Ranking nanobody variants against an EthD domain-containing protein

Target, an EthD domain-containing protein: MIKVVAVIKAKPELSREEFLHFWNVEHPDYVRKLPGILRYRQNPAIDHRKPWPYSGMAELWFASVADVKVAYEGPEGKELFDHEHHFLADMEWFLAEEVDVPLTPGE

Starting nanobody, numbered sequentially along the chain: EVQLVESGGGLVQPGRSLTLSCAASGFTIIFYTMGWYRQAPGKQRELVAAIAQKKPEYADSVKGRFTISRDNAKNSIYLQMNSLRPEDTALYYCAAFFPNFEDSDYWGQGTQVTVSS

Modelled complex:
């Protein structure tokens, strides 16, 4: 299991409602088309008086690094990135593994 | 269908500048580490500059003179070469590398840079 972690910033000209419409409502259809996608989570930064350094974070699960390459190299990945240009000012990413850490030591 | 196409090479005098461009097609560069390599006749291909998402890295011989940049929206990378020297004469290649995947390298065909009086 390999996770794509994407940290994003909204275009500054978008209201929070406009940004979330593109991301929460429109963007999932592009993610669903990615071959090999196993799971997808969106983590919008909560609305707060002090601005956060990012607008949110997305998580996409694949079986392997090779599956990530296949998914994003093809036409579905191109369509996904083309859609992102409507609402993202910036995106940074890395590939990650999950480590489950029990809250009770020794479990 | 996958292509990296370099342009901007040429013959220039020492001390002058050139800008190389590399346009990618058939894939999106956003998940790739992009780089410029060069090969002079009779020498091994060597790294000139590489850029992951934002942080550039440079060969010692070009630090302070060359600048790599990427533009994900244009699916392109660039190499600004200032204060060119005769030893910078080489065939310059654009390359793309996918993380942790040995057979994911893509290479362009190269653009010639010649620096001579």
């Amino acid at each position: 299991m390999i996770k794509v972690v994407a940290v994003i910033k909204a275009k500054p000209e978008l209201s929070r409602e406009e940004f979330l419409h593109f991301w929460n409502v429109e963007h999932p259809d592009y993610v669903r088309k990615l071959p090999g996608i196993l799971r997808y989570r969106q983590n919008p930064a909560i609305d707060h008086r002090k601005p956060w350094p990012y607008s949110g974070m997305a998580e996409l699960w694949f079986a392997s690094v090779a599956d990530v390459k296949v998914a994003y190299e093809g036409p579905e990945g191109k369509e996904l990135f083309d859609h992102e240009h409507h609402f993202l000012a910036d995106m940074e990413w890395f590939l990650a593994e999950e480590v489950d850490v029990p809250l009770t030591p020794g479990e | 269908e996958v292509q990296l196409v370099e342009s901007g090479g040429g013959l220039v005098q020492p001390g002058r500048s050139l800008t190389l461009s590399c346009a990618a097609s058939g894939f999106t560069i956003i998940f790739y580490t992009m780089g410029w390599y060069r090969q002079a006749p009779g020498k091994q291909r060597e790294l000139v500059a590489a850029i992951a998402q934002k942080k550039p890295e440079y060969a010692d011989s070009v630090k302070g003179r060359f600048t790599i940049s990427r533009d994900n929206a244009k699916n392109s990378i660039y190499l600004q070469m200032n204060s060119l020297r005769p030893e910078d004469t080489a065939l310059y290649y654009c390359a793309a590398f996918f993380p942790n995947f040995e057979d994911s390298d893509y290479w362009g065909q190269g653009t010639q840079v010649t620096v001579s009086s």

Every structure here, and every gain, loss or tie in binding, is computed rather than measured.

What is the predicted binding outcome of mutating the binder's phenylalanine 31 to glutamine?

Prediction: A reduction. In the starting design, Phe31 in CDR1 rests against the target's Tyr72 and Trp93. With glutamine, the binder cannot be placed reliably on the target. A polar amide is probably a poor partner for these aromatic rings. The starting design remains the current lead.

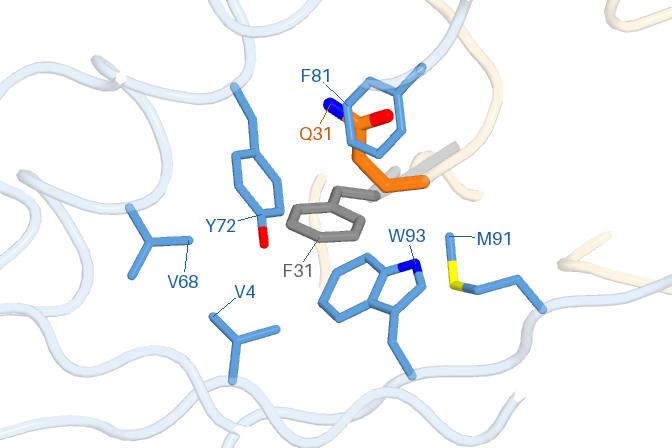
Phenylalanine 31 (gray) to glutamine (orange), with target residues including Tyr72, Phe81 and Trp93 in blue. Only one of the repeated predictions is pictured each time, with dashes for its possible hydrogen bonds; only those that persist from model to model count as bonds in the text.

Could proline 99 to phenylalanine give the binder a tighter modelled hold on the target?

Prediction: No, the hold stays similar. Pro99 in CDR3 touches the target's Trp93, and phenylalanine also reaches Leu95 on that strand. However, the binder's Phe98 and Phe101 lose contact with the target's Val65 and Ala66, respectively. These changes may cancel out, and the mutation is not kept.

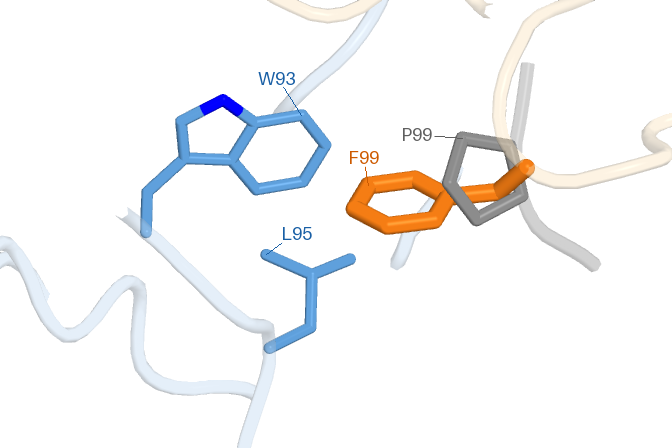
Proline 99 to phenylalanine, with the target's Trp93 and Leu95.

Say phenylalanine 31 is mutated to methionine in the binder. Is a gain, a loss or no real change in binding expected?

Prediction: A gain. Met31 keeps the contacts with the target's Tyr72 and Trp93 and adds Phe81. Nearby, the backbone of the binder's Thr28 gains a hydrogen bond to the backbone of the target's Glu73. A flexible, nonpolar chain may settle among the aromatic residues more easily than a rigid ring. This variant becomes the current lead.

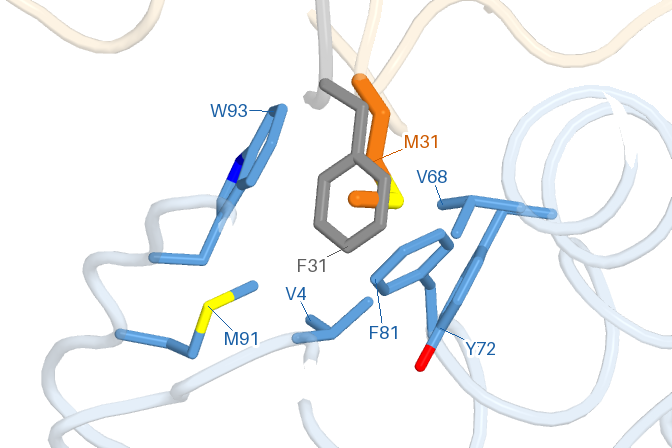
Phenylalanine 31 to methionine, with target residues including Tyr72, Phe81 and Trp93.

How is the computed favourability of binding affected by mutating the binder's isoleucine 30 to valine?

Prediction: It goes up. Both side chains lie against the target's Phe81 from this CDR1 position. Valine is one carbon smaller, but the contacts do not explain its advantage. Val30 joins Met31 in the current lead.

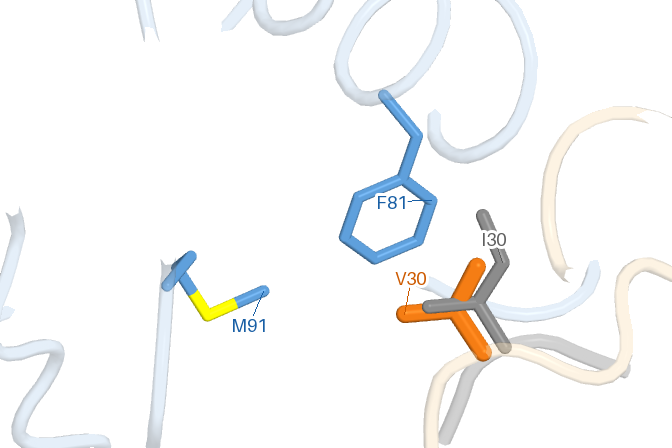
Isoleucine 30 to valine, with the target's Phe81 and Met91.

Would glutamine 53 to isoleucine, together with asparagine 100 to isoleucine, be expected to mature the binder's affinity?

Prediction: No, the pair erodes affinity. Gln53 in CDR2 touches the target's Trp93 and hydrogen bonds to its backbone. Isoleucine lies against the target's Glu92 and Trp93, but its side chain cannot make that bond. In CDR3, Ile100 firms up a marginal contact with the target's Val65, while Ser104 loses the target's Lys69. The missing hydrogen bond is a plausible cause, although neither mutation is tested alone. Neither is kept.

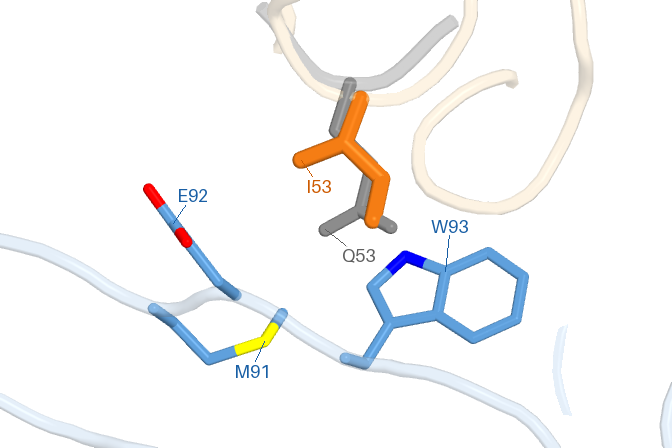
Glutamine 53 to isoleucine, with the target's Met91, Glu92 and Trp93.

How does the variant returning the binder's methionine 31 to phenylalanine stack up against the current lead on predicted binding?

Prediction: Far behind it. The ring meets the target's Tyr72, Phe81 and Trp93, as methionine does, and adds Val4 and Val68. Yet the binder's Thr28 no longer nestles against the target's Glu73. The bulkier residue may shift CDR1, which would explain why touching more of the target does not help. Met31 stays.

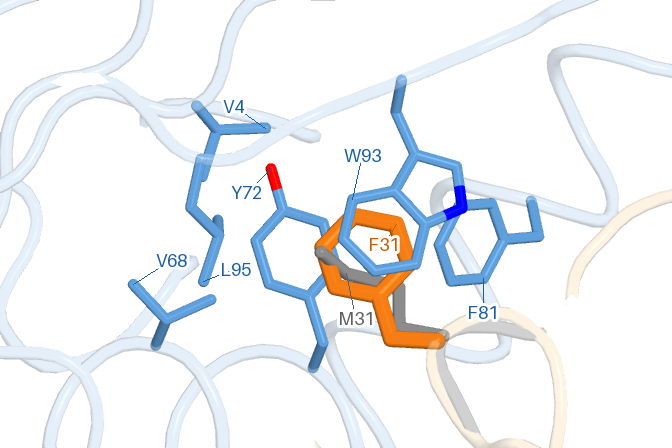
Methionine 31 to phenylalanine, with target residues including Val4, Val68, Tyr72, Phe81 and Trp93.

What is the computed binding outcome of mutating the binder's phenylalanine 27 to arginine?

Prediction: A reduction. Phe27 in CDR1 leans on the target's Glu73, and arginine keeps that contact while adding a salt bridge. However, the binder's Tyr106 loses its hydrogen bonds to the target's Lys69 and Glu73, and the binder's Ser104 also parts from that lysine. The new charge pair seems to cost more than it supplies, so Phe27 stays.

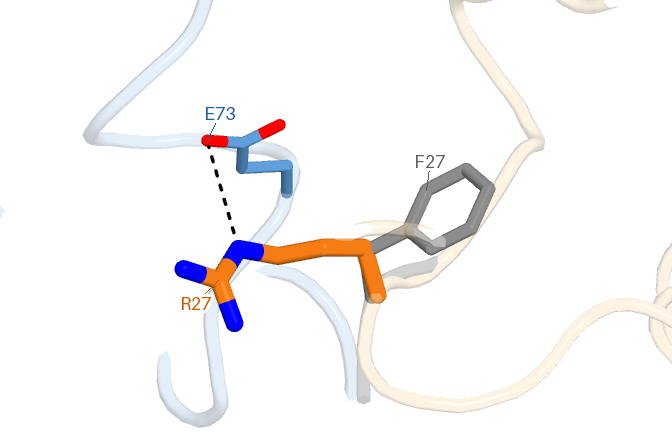
Phenylalanine 27 to arginine, with the target's Glu73.

Could glutamine 53 to asparagine give the binder a tighter predicted hold?

Prediction: No, a looser hold. Asparagine keeps the amide but is one carbon shorter. It touches the target's Glu92 in place of Trp93, and the backbone hydrogen bond disappears. The binder's Lys54 also stops resting against that glutamate, although its Tyr32 gains contact with the target's Lys69. Reach appears to matter as well as polarity, and Gln53 is retained.

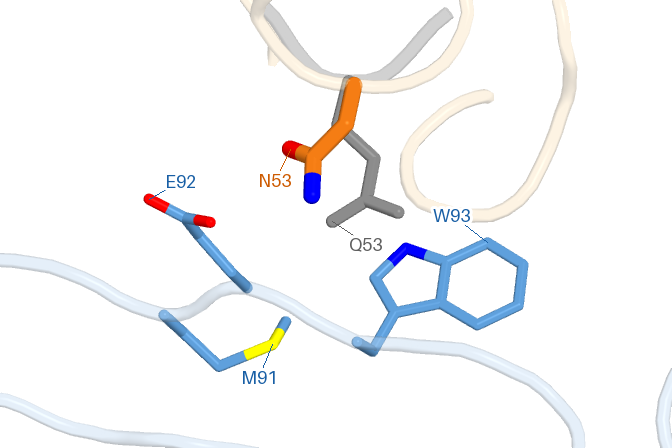
Glutamine 53 to asparagine, with the target's Met91, Glu92 and Trp93.

Say the binder's tyrosine 32 is mutated to glycine. Gain, loss or no real change in modelled binding?

Prediction: A large loss. Tyr32 in CDR1 hydrogen bonds to the target's Glu73, and the glycine variant yields no trustworthy arrangement of the complex. Removing the side chain removes that bond and may also leave the loop too flexible. The current lead is unchanged.

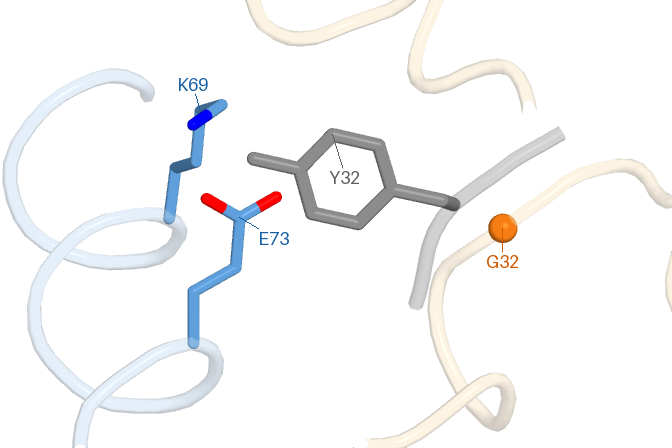
Tyrosine 32 to glycine, with the target's Lys69 and Glu73.

How is the predicted favourability of binding affected by mutating the binder's asparagine 100 to leucine and serine 104 to proline?

Prediction: It goes up. Both positions are in CDR3. Asn100 only grazes the target's Val65, and leucine brushes both Val65 and Leu95. Proline gives up serine's contact with the target's Lys69. That lysine now meets the binder's Tyr32 and Asp105 and loses its hydrogen bond to the binder's Tyr106. With so little direct contact from the new residues, the benefit may come from loop shape, and it cannot be assigned to either alone. Both enter the current lead.

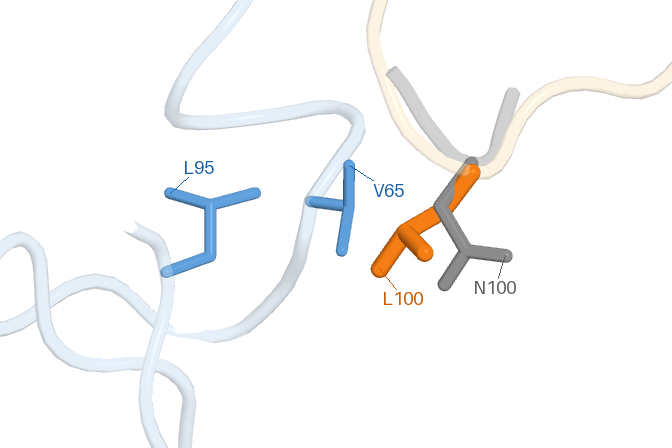
Asparagine 100 to leucine, with the target's Val65 and Leu95.

Would valine 30 to tryptophan, combined with glutamine 53 to asparagine, mature the binder's predicted affinity?

Prediction: No, the pair erodes affinity sharply. Trp30 keeps valine's contact with the target's Phe81 and extends to Met91. Asn53 loses glutamine's hydrogen bonds to the target's Trp93 and merely skims that strand. Asparagine is unfavourable on its own in an earlier variant, so it probably contributes, while tryptophan's share is unclear. Both are dropped.

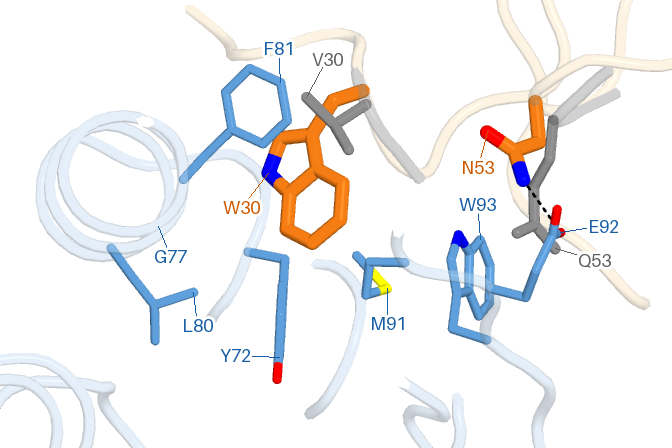
Valine 30 to tryptophan and glutamine 53 to asparagine, with target residues including Phe81, Met91, Glu92 and Trp93.

How does the binder variant with phenylalanine 98 to leucine compare with the current lead on computed binding?

Prediction: Far behind it. Phe98 in CDR3 covers the target's Val65, Val68 and Lys69, along one face of a helix. With leucine, no dependable binding position emerges. Leucine is also hydrophobic, which suggests that the ring's size and flat shape matter. Phe98 stays.

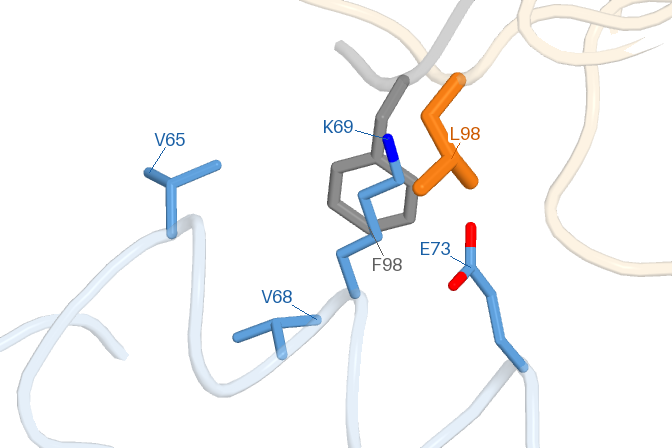
Phenylalanine 98 to leucine, with the target's Val65, Val68, Lys69 and Glu73.

What is the expected binding outcome of mutating the binder's phenylalanine 98 to tyrosine?

Prediction: A reduction. Tyrosine still meets the target's Val65 and Lys69 and adds a hydrogen bond to the lysine's backbone, but it loses Val68. Accommodating the hydroxyl may draw the ring away from its nonpolar seat. The current lead keeps phenylalanine.

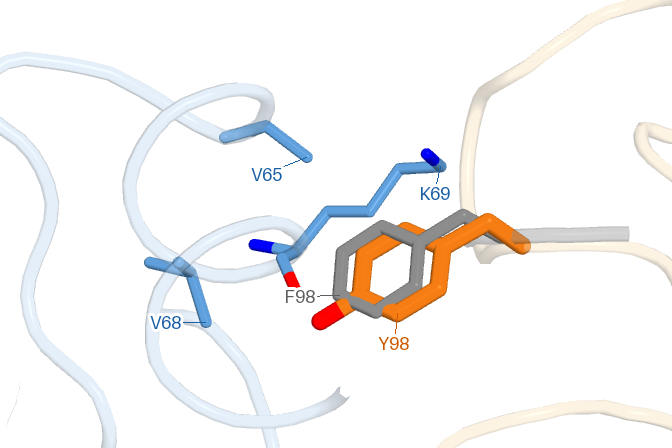
Phenylalanine 98 to tyrosine, with the target's Val65, Val68 and Lys69.

Could methionine 31 to leucine tighten the binder's modelled hold on the target?

Prediction: No, the hold stays similar. Leucine reaches the same target residues, Tyr72, Phe81 and Trp93, although the binder's Gln53 loses a hydrogen bond to that tryptophan. This aromatic patch appears to accept either nonpolar, ring-free side chain. Met31 is carried forward.

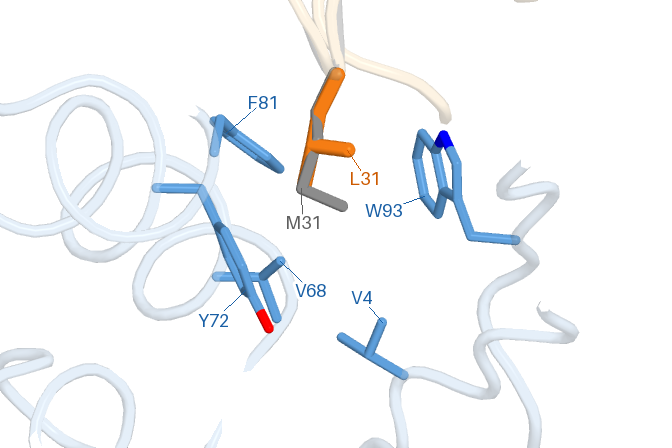
Methionine 31 to leucine, with target residues including Tyr72, Phe81 and Trp93.

Say the binder's valine 30 is mutated to glutamate. Gain, loss or no real change in predicted binding?

Prediction: No real change. Glutamate preserves the contact with the target's Phe81, presumably through its carbon stem, while bringing a like charge close to the target's Glu84. The position may be exposed enough for water to soften the repulsion. Val30 stays.

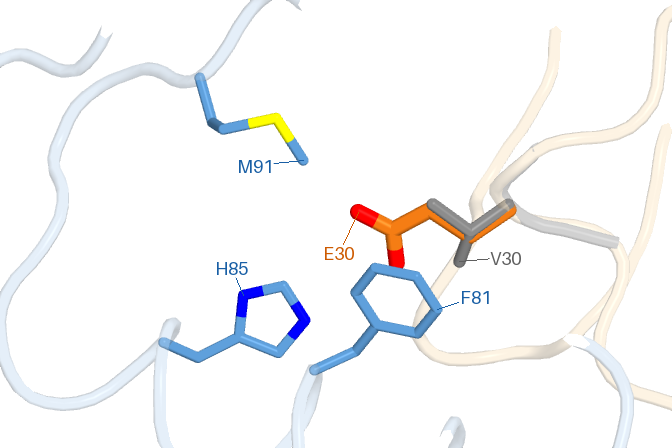
Valine 30 to glutamate, with the target's Phe81, His85 and Met91.

Would valine 30 to tyrosine, along with tyrosine 106 to phenylalanine, be predicted to mature the binder's affinity?

Prediction: No, the pair erodes affinity. Tyr30 touches the target's Met91 as well as Phe81. In CDR3, Phe106 lacks the hydroxyl that bonds to the target's Glu73 and hardly reaches that residue. The binder's Asp105 gains a salt bridge to the target's Lys69, but its Thr28 and Lys54 stop resting against the target's Phe81 and Glu92, respectively. Either the added bulk or the lost hydrogen bond could be responsible, and neither mutation is kept.

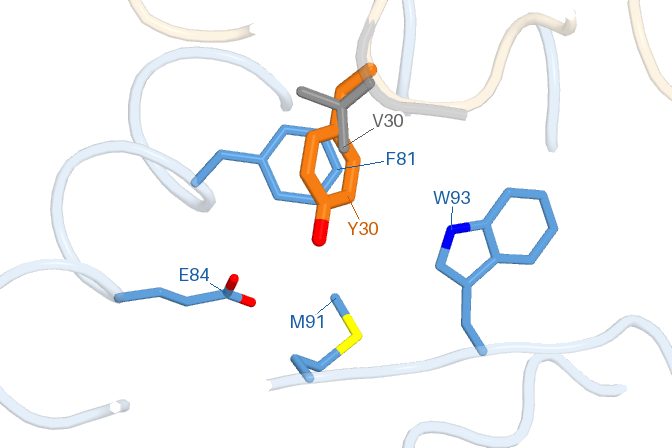
Valine 30 to tyrosine, with the target's Phe81, Glu84, Met91 and Trp93.

How does the binder variant with phenylalanine 27 to tryptophan stack up against the current lead on modelled binding?

Prediction: Roughly level. The larger ring makes only glancing contact with the target's Glu73, where phenylalanine sits closely. That close contact therefore seems dispensable. With nothing gained, Phe27 stays.

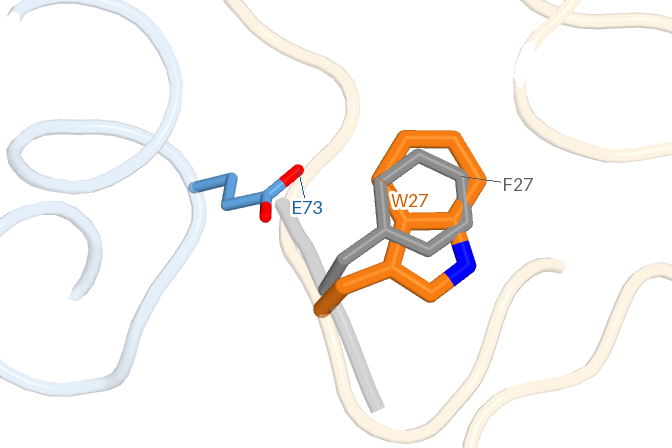
Phenylalanine 27 to tryptophan, with the target's Glu73.

What is the predicted binding outcome of mutating the binder's threonine 28 to methionine?

Prediction: A reduction. Like threonine at this CDR1 position, methionine touches the target's Glu73 and Phe81 and makes the backbone hydrogen bond to Glu73. It also reaches the target's Lys78, but the binder's Gln53 loses a hydrogen bond to the target's Trp93. The Leu31 variant loses that bond without penalty, so the contacts do not fully explain the result. Thr28 is retained.

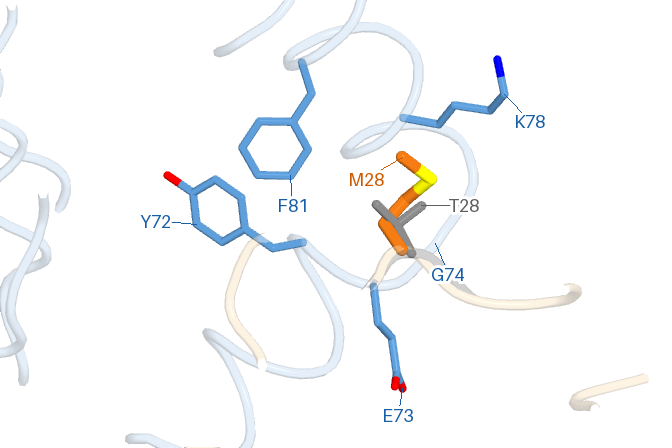
Threonine 28 to methionine, with target residues including Glu73, Lys78 and Phe81.

Could aspartate 105 to tryptophan give the binder a tighter computed hold?

Prediction: No, the hold stays similar. Either residue at this CDR3 position lies against the target's Lys69, but with tryptophan the binder's Phe101 loses its own contact with that lysine. One ring may simply stand in for another. Asp105 stays.

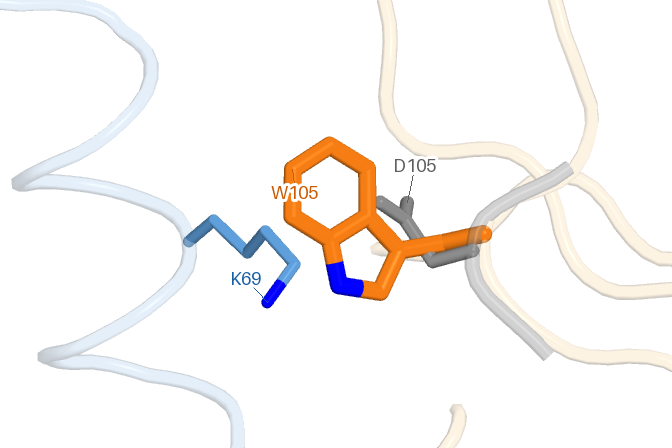
Aspartate 105 to tryptophan, with the target's Lys69.

The best design overall carries isoleucine 30 to valine, phenylalanine 31 to methionine, asparagine 100 to leucine and serine 104 to proline. It is predicted to bind far better than the starting nanobody, and its interface is modelled with confidence.

Final nanobody: EVQLVESGGGLVQPGRSLTLSCAASGFTIVMYTMGWYRQAPGKQRELVAAIAQKKPEYADSVKGRFTISRDNAKNSIYLQMNSLRPEDTALYYCAAFFPLFEDPDYWGQGTQVTVSS

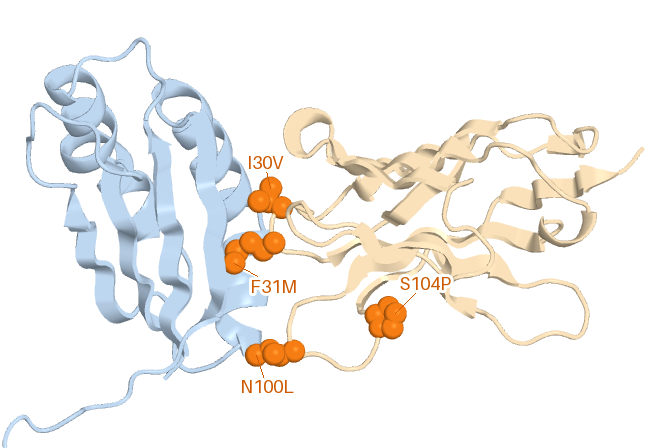
The whole final complex, with the target in pale blue, the binder in pale orange and the side chains that differ from the start as orange spheres.

Against this target, the predictions favour well-fitted nonpolar side chains at binder positions 31 and 98. Position 31 faces the target's Tyr72, Phe81 and Trp93, where methionine or leucine does better than phenylalanine or glutamine. Position 98 faces the target's Val65, Val68 and Lys69, where phenylalanine does better than tyrosine and far better than leucine.

Around these, the predictions favour keeping the polar contacts. The binder's Gln53 has the length and the amide to hydrogen bond to the target's Trp93, and neighbouring Lys54, never varied, forms salt bridges with the target's Asp90 and Glu92. The target's Glu73 is held by the binder's Tyr32, Tyr106 and Thr28 backbone. In CDR3, Leu100 and Pro104 are favoured as a pair. There is some freedom elsewhere in the binder: valine or glutamate at 30, phenylalanine or tryptophan at 27, and aspartate or tryptophan at 105.

The predictions argue against stripping the binder's Tyr32 to glycine, shortening Gln53, or placing arginine at 27 or methionine at 28. Large rings at 30 are doubtful, though they appear only alongside other mutations. An extra contact, hydrogen bond or salt bridge often brings no predicted gain here, so each should be weighed against the contacts it displaces.